# Reshaping a minibinder's interface with a YCII-related protein

The target is a YCII-related domain-containing protein from an Actinomycetes bacterium.

Target sequence: MLAARRPRSFVVFISLLSYSREIADDDPLHRAHVAFVVEHINASRFLSAGKRPGINGGCLIVYGDDEQETRALLDQDPYVIDGVATYELHHVTVSLADPKSSLAG

Starting binder sequence: SLSEEEEIALLFEELMRLFRSDPEFSRTMSRLLKQFKERLREAESEEDRERIRRSSFRSFSFLVRAFMGGDITEEQLRELFERFIEAVQ

Structure prediction before any mutation:
Amino acid sequence: MLAARRPRSFVVFISLLSYSREIADDDPLHRAHVAFVVEHINASRFLSAGKRPGINGGCLIVYGDDEQETRALLDQDPYVIDGVATYELHHVTVSLADPKSSLAG
Amino acid sequence: SLSEEEEIALLFEELMRLFRSDPEFSRTMSRLLKQFKERLREAESEEDRERIRRSSFRSFSFLVRAFMGGDITEEQLRELFERFIEAVQ
């Protein structure tokens, strides 16, 4: 049985999402997006998710070192499937991290 | 006109109704609860248990607000979380 735990890799991807319209909190599309994000946080495939202040968009921090695999995962986001969200993906090699963070190795 | 306890009880009934009837909510929340219990069982320190509870509470809250409304207070969410993990043992 595979235990869900954070990867030991010191590489992450930062996904900067931009939305083409305002999405109401009670929109079924928003609910589907939140379920997608929570699922992958729970599975330790995402490190973190948040909103970007002043931007109609969000940010996902994603474990992995393969851009194609990471894009395949992120393309399953209901926001991306619907077309309301696009994202820029940035590959980051972690050079230094707080000793207690998941990024410290 | 509702008391705080009556309001929490209604919120909890709605939470359980969603858990039983909405496939998306049910699947996601069931996996969250399963991971929460597994991680607590594997935890070796109180600091780790506190971290696990805090993280699971945040994921729970994010999901609940998306399905039940963003005006549910943090205090209400904490009570819902404790009732939920007890009810779905």

All structures and effects on binding described here are computed predictions, not measurements.

## The helices facing target residues 31 to 42

The first mutant carries Ala66Leu, in the binder's third helix. In the starting design, which serves as the first template, Ala66 rests against target Arg31 and Val34 and makes a backbone hydrogen bond to that arginine. By the model, the mutant is far less likely to bind, and the template keeps its alanine. No reliable bound arrangement emerges with leucine. The helix probably lies so close to the target here that a methyl group fits and a longer, branched side chain does not.

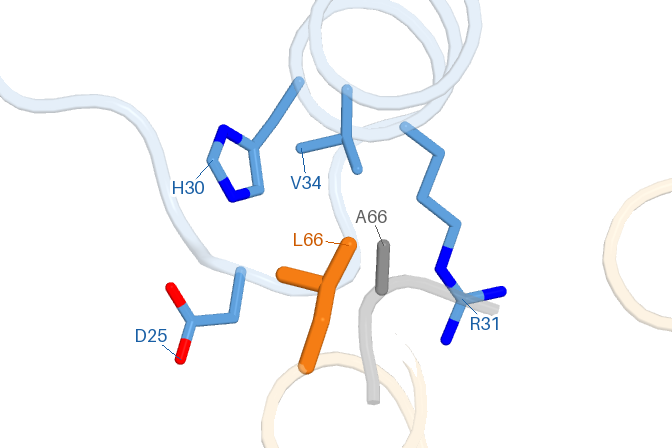
Ala66Leu near target Asp25, His30, Arg31 and Val34, with the old side chain in gray, the new one in orange and target residues in blue. Here and below, any dashes link polar atoms that lie close in one sampled model; the text counts only contacts that most of the models share.

Glu24Thr changes a residue in the second helix that lies against target Ala32 and Ala35. The model rates this mutant more likely to bind, and it becomes the template. Thr24 only grazes target Ala35, and binder Phe62 loses its contact with target Val37, so added packing cannot explain the gain. One possibility is that a charged glutamate is poorly suited to sitting beside two alanines, which offer its carboxylate no partner.

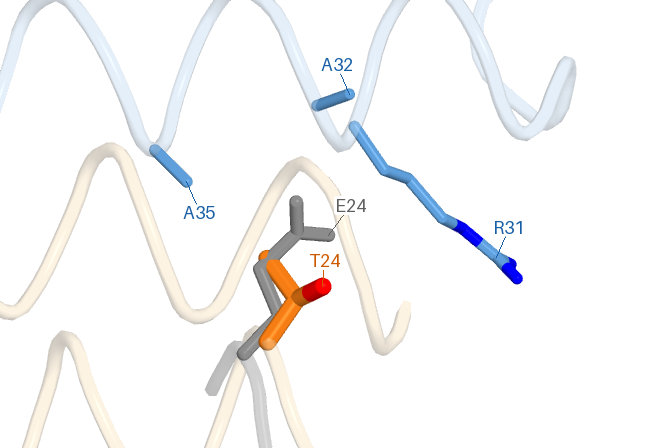
Glu24Thr with target Arg31, Ala32 and Ala35.

Thr28Val+Arg31Gly alters the next turns of the same helix. Binder Thr28 touches target Ala35 and Val38, while binder Arg31 forms a salt bridge with target Glu39. Binding is predicted to be far more likely, and both edits enter the template.

Val28 now nestles against target Ala35, Val38 and Glu39, with a backbone hydrogen bond to target Asn42. Gly31 just brushes that asparagine, and binder Arg27 takes over the salt bridge to target Glu39. Valine resembles threonine in shape but has a methyl in place of the hydroxyl, which plausibly suits this largely nonpolar patch. Removing the long arginine may also let the helix settle differently. Because the edits arrive together, neither can take the credit alone.

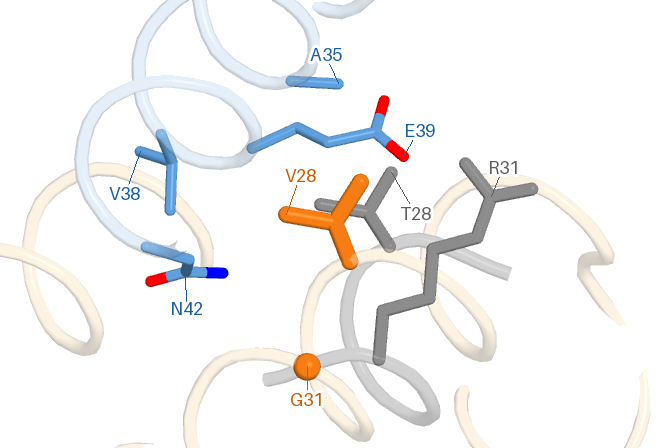
Thr28Val+Arg31Gly with target Ala35, Val38, Glu39 and Asn42.

## Along the third helix and its adjoining loop

Glu47Asp shortens an acidic side chain near the start of the third helix, where it makes glancing contact with target Lys100. This mutant is about as likely to bind as the template, by the model, and is not kept. Asp47 has no lasting contact with the target, which suggests that the brush with the lysine contributes little.

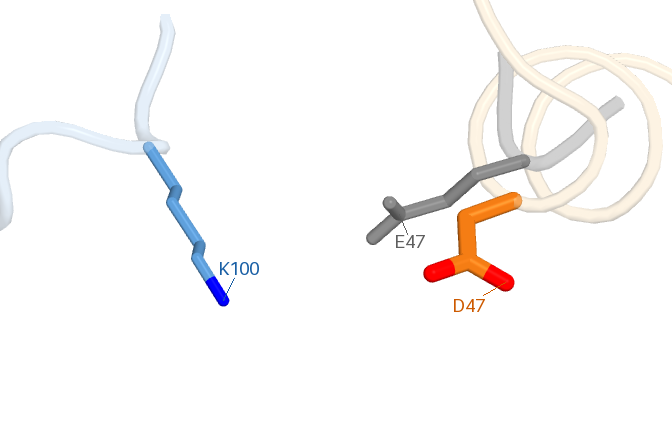
Glu47Asp with target Lys100.

In Arg58Met+Phe67Tyr, both edits lie in the third helix. Arg58 has no consistent partner on the target, whereas Phe67 leans on target Arg31. The model finds the pair far less likely to bind, so the template stands. The mutant cannot be placed on the target with confidence. Tyrosine's extra hydroxyl might crowd the interface, or losing the arginine might affect the binder itself; this mutant alone cannot separate the two.

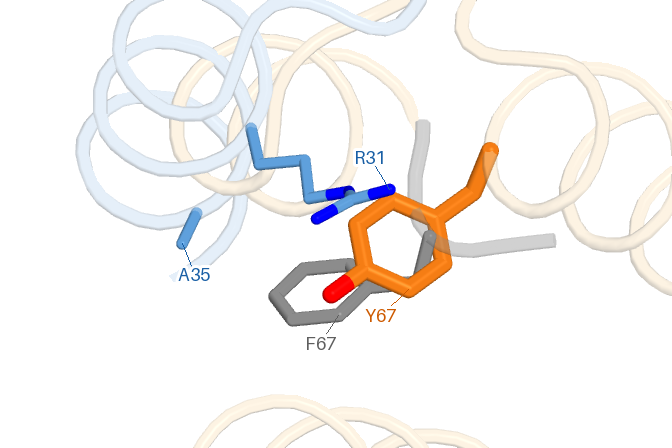
Phe67Tyr, laid onto the template's pose, with target Arg31 and Ala35.

Ser56Thr+Gly70Ser changes one residue in the third helix and one in the loop after it, neither in regular contact with the target. The predicted likelihood of binding is essentially unchanged, and the edits are left behind. Thr56 still finds no partner, but Ser70 touches and hydrogen-bonds to target Asp25, and binder Leu32 gains packing against target Asn42. Extra contacts need not make a better design: a hydrogen bond at the rim may merely replace one with water.

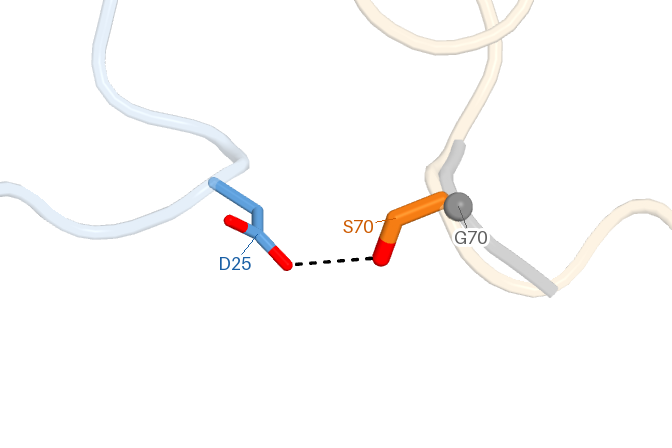
Gly70Ser with target Asp25.

## Side chains around target Val34 and Ala35

Leu63Ala trims a third-helix side chain that sits against target Ala35. The result is far less likely to bind, according to the model, and leucine stays. Ala63 makes only a faint contact with target Val34. Leucine probably fills the space over the target's small alanine, and a methyl group cannot reach far enough to do the same.

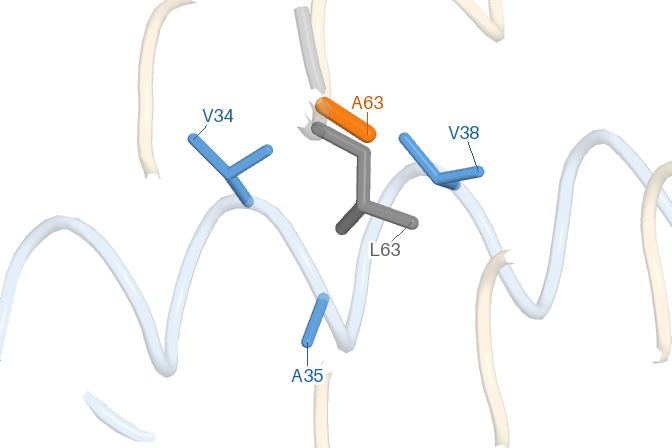
Leu63Ala with target Val34, Ala35 and Val38.

The next mutant is Leu63His+Ala66Val. In the template, Leu63 covers target Ala35, and Ala66 meets target Val34 while its backbone hydrogen-bonds to target Arg31. Modelled binding becomes far less likely, and neither edit is adopted. There is no trustworthy complex from which to read new contacts. Histidine brings a polar ring to a nonpolar contact, and valine adds a branch close to the backbone where space seems scarce, so either could be responsible.

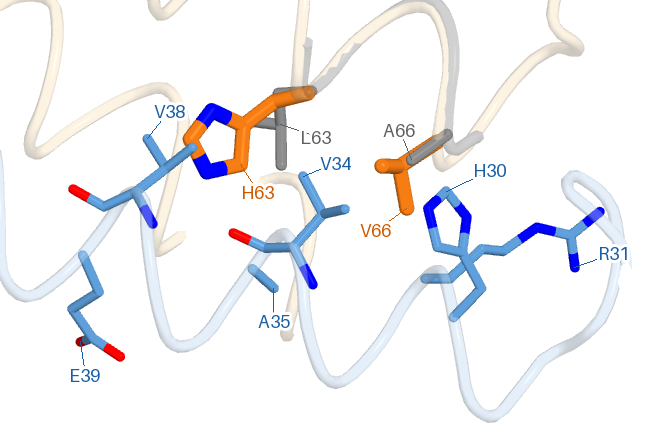
Leu63His+Ala66Val, laid onto the template's pose, with target His30, Arg31, Val34, Ala35, Val38 and Glu39.

Arg27Ala+Leu63Trp replaces both the arginine that pairs with target Glu39 and the leucine over target Ala35. By the model, this mutant is far less likely to bind than the template, which is retained. No dependable docking is found. Alanine cannot form the salt bridge, and tryptophan's double ring may be too large for the space leucine occupies, but their shares of the loss are unknown.

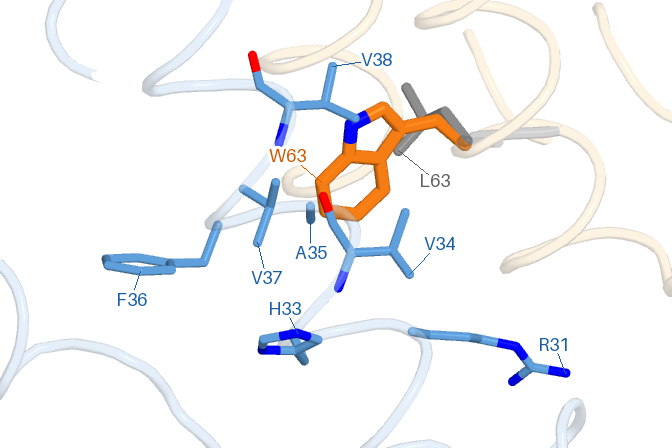
Leu63Trp, laid onto the template's pose, with target Arg31 and the stretch from His33 to Val38.

Val28His returns to the second helix, where Val28 contacts target Ala35, Val38 and Glu39 and makes a backbone hydrogen bond to target Asn42. The predicted chance of binding falls sharply, so valine remains. The model settles on no convincing complex. With threonine and valine both accommodated here, the likely problem is that histidine's larger, polar ring does not fit a site shaped for a compact side chain.

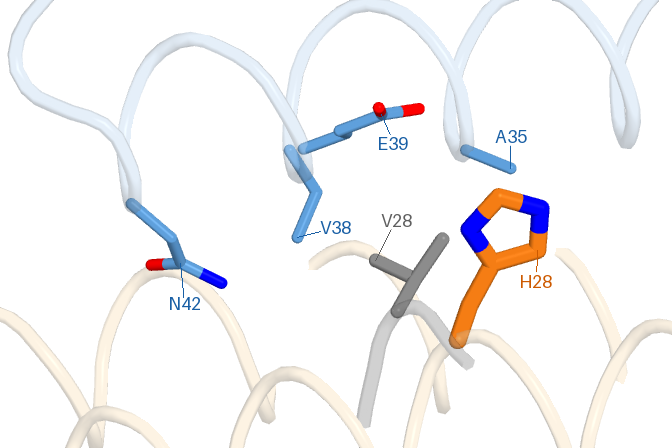
Val28His with target Ala35, Val38, Glu39 and Asn42.

Leu63Phe+Ala66Phe puts aromatic rings in place of the leucine on target Ala35 and the alanine beside target Arg31 and Val34. The model judges this mutant far less likely to bind, and it is set aside. Its position on the target is unresolved. Both new side chains are hydrophobic, so nonpolar character alone seems insufficient. Crowding at position 66 would agree with Ala66Leu, although the effect of Phe63 cannot be separated from it.

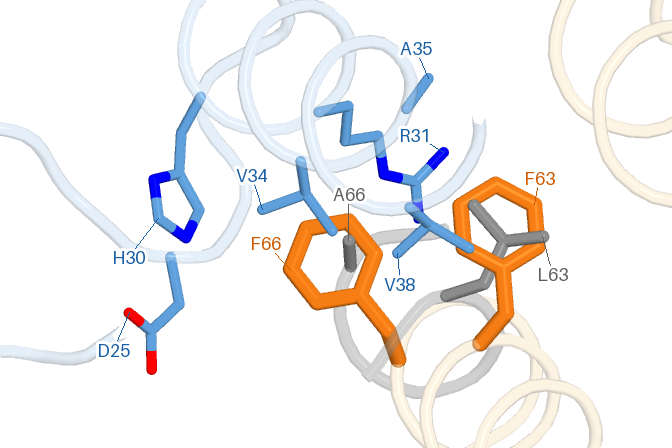
Leu63Phe+Ala66Phe with target Asp25, His30, Arg31, Val34, Ala35 and Val38.

## Outer positions and the edge near target Asn42

Leu15Ile+Arg58Met edits the first and third helices at positions with no persistent target contact. Binding is about equally likely in the model, and the template does not change. Neither new residue engages the target. Since Arg58Met is tolerated here, Phe67Tyr becomes the likelier cause of the loss in Arg58Met+Phe67Tyr.

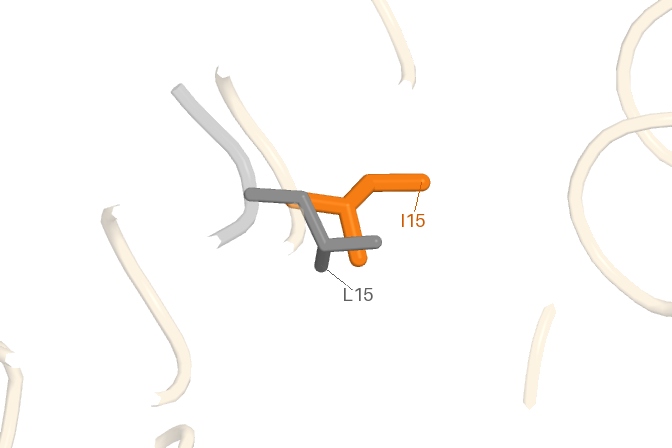
Leu15Ile, with no target residue near enough to be drawn.

Glu47Leu exchanges the glutamate that skims target Lys100 for a nonpolar side chain. The model sees this mutant as about as likely to bind as the template, and glutamate is kept. Leu47 skims the same lysine. Removing the charge matters as little as shortening the side chain, which argues against an important electrostatic pairing here.

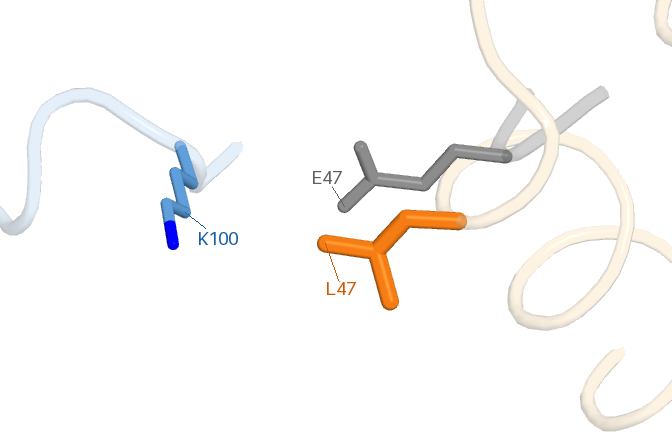
Glu47Leu with target Lys100.

Leu32Asn places an amide in the second helix, where leucine lightly touches target Val38 and Asn42. This edit makes binding less likely, by the model, and is not carried forward. Asn32 keeps a marginal contact with target Asn42 but none with Val38. Leucine may supply useful nonpolar cover, and it also favors a helix more than asparagine does, so the cost could lie partly within the binder.

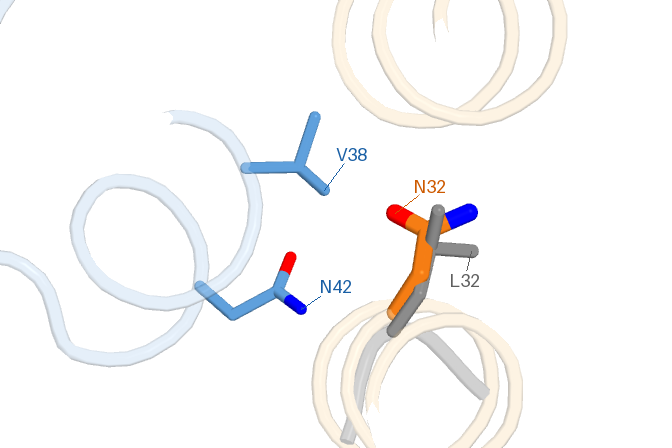
Leu32Asn with target Val38 and Asn42.

Gln35Ala+Ser55Asn combines edits in the second and third helices. Binder Gln35 lies against target Asn42, while Ser55 has no stable contact with the target. The mutant is predicted to be more likely to bind and becomes the template. The binder's new Ala35 still meets target Asn42, Asn55 has no steady partner, and binder Arg39 gains a hydrogen bond to the backbone of target Ile41. A small, helix-favoring alanine may let this end of the helix approach more closely, though neither edit is tested alone.

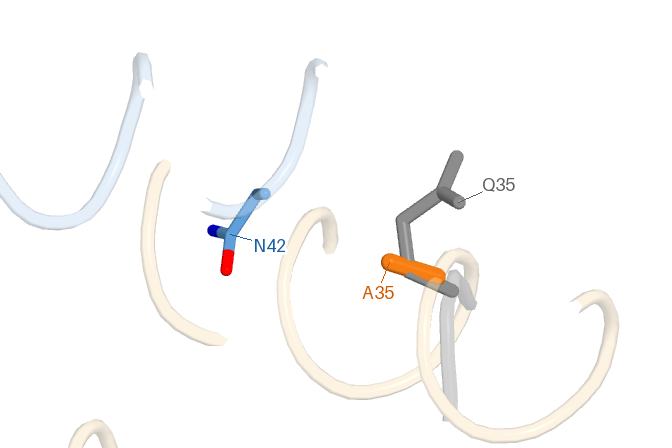
Gln35Ala with target Asn42.

Glu47Pro introduces a cyclic residue early in the third helix, replacing the glutamate that just reaches target Lys100. By the model, the mutant is far less likely to bind, and the template is kept. No credible bound structure is obtained. Because aspartate and leucine are tolerated, losing the lysine contact is an unlikely explanation. Proline restricts the backbone and lacks an amide hydrogen, so it may disturb the shape or placement of the helix.

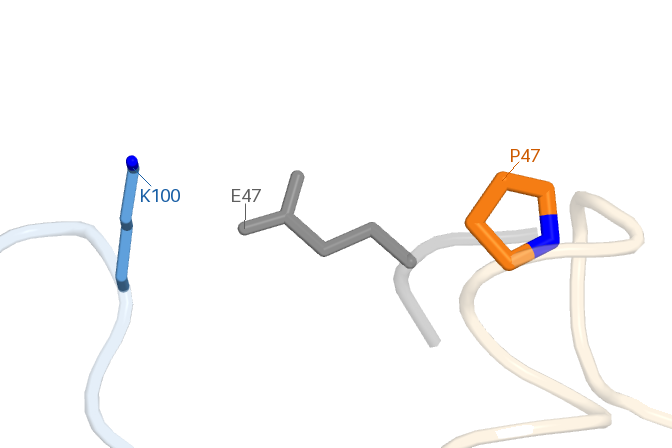
Glu47Pro, laid onto the template's pose, with target Lys100.

## The interface as a whole

The best design carries Glu24Thr+Thr28Val+Arg31Gly+Gln35Ala+Ser55Asn. The model finds it far more likely to bind than the starting design and predicts its interface with confidence.

Final binder sequence: SLSEEEEIALLFEELMRLFRSDPTFSRVMSGLLKAFKERLREAESEEDRERIRRNSFRSFSFLVRAFMGGDITEEQLRELFERFIEAVQ

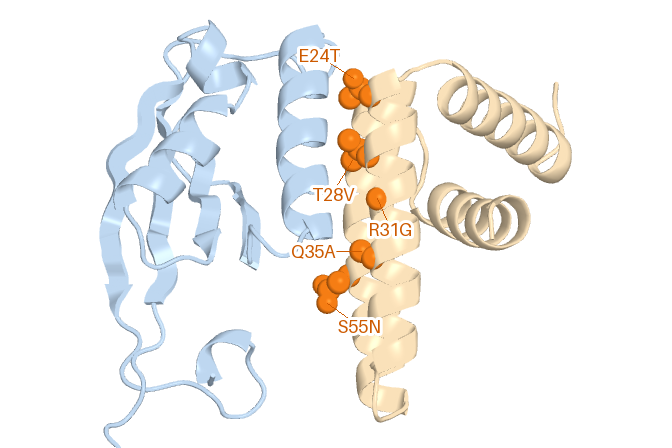
The final complex, with the target in pale blue, the binder in pale orange and the side chains that differ from the start as orange spheres.

The predictions favor a binder that fits closely along the target helix from Arg31 to Asn42. On the binder's second helix, that means a compact nonpolar residue such as Val28 against target Ala35 and Val38. Arginines supply polar links on either side: Arg27 pairs with target Glu39, and Arg39 hydrogen-bonds to target Ser44 and the backbone of Ile41 and Asn42. The favored design also has small residues at binder positions 24, 31 and 35, though only the first is tested alone, and leucine in preference to asparagine at 32.

On the third helix, the predictions favor a medium-sized hydrophobic Leu63 over target Ala35, a small Ala66 beside target Val34, and probably phenylalanine at 67 against target Arg31. They argue against added bulk at binder positions 28 and 66, trimming Leu63 to alanine, and proline at 47. Rings at position 63 also find no support, although they appear only alongside other edits. In the model, this target calls for side chains sized to its surface, more than for larger ones or extra contacts at the rim.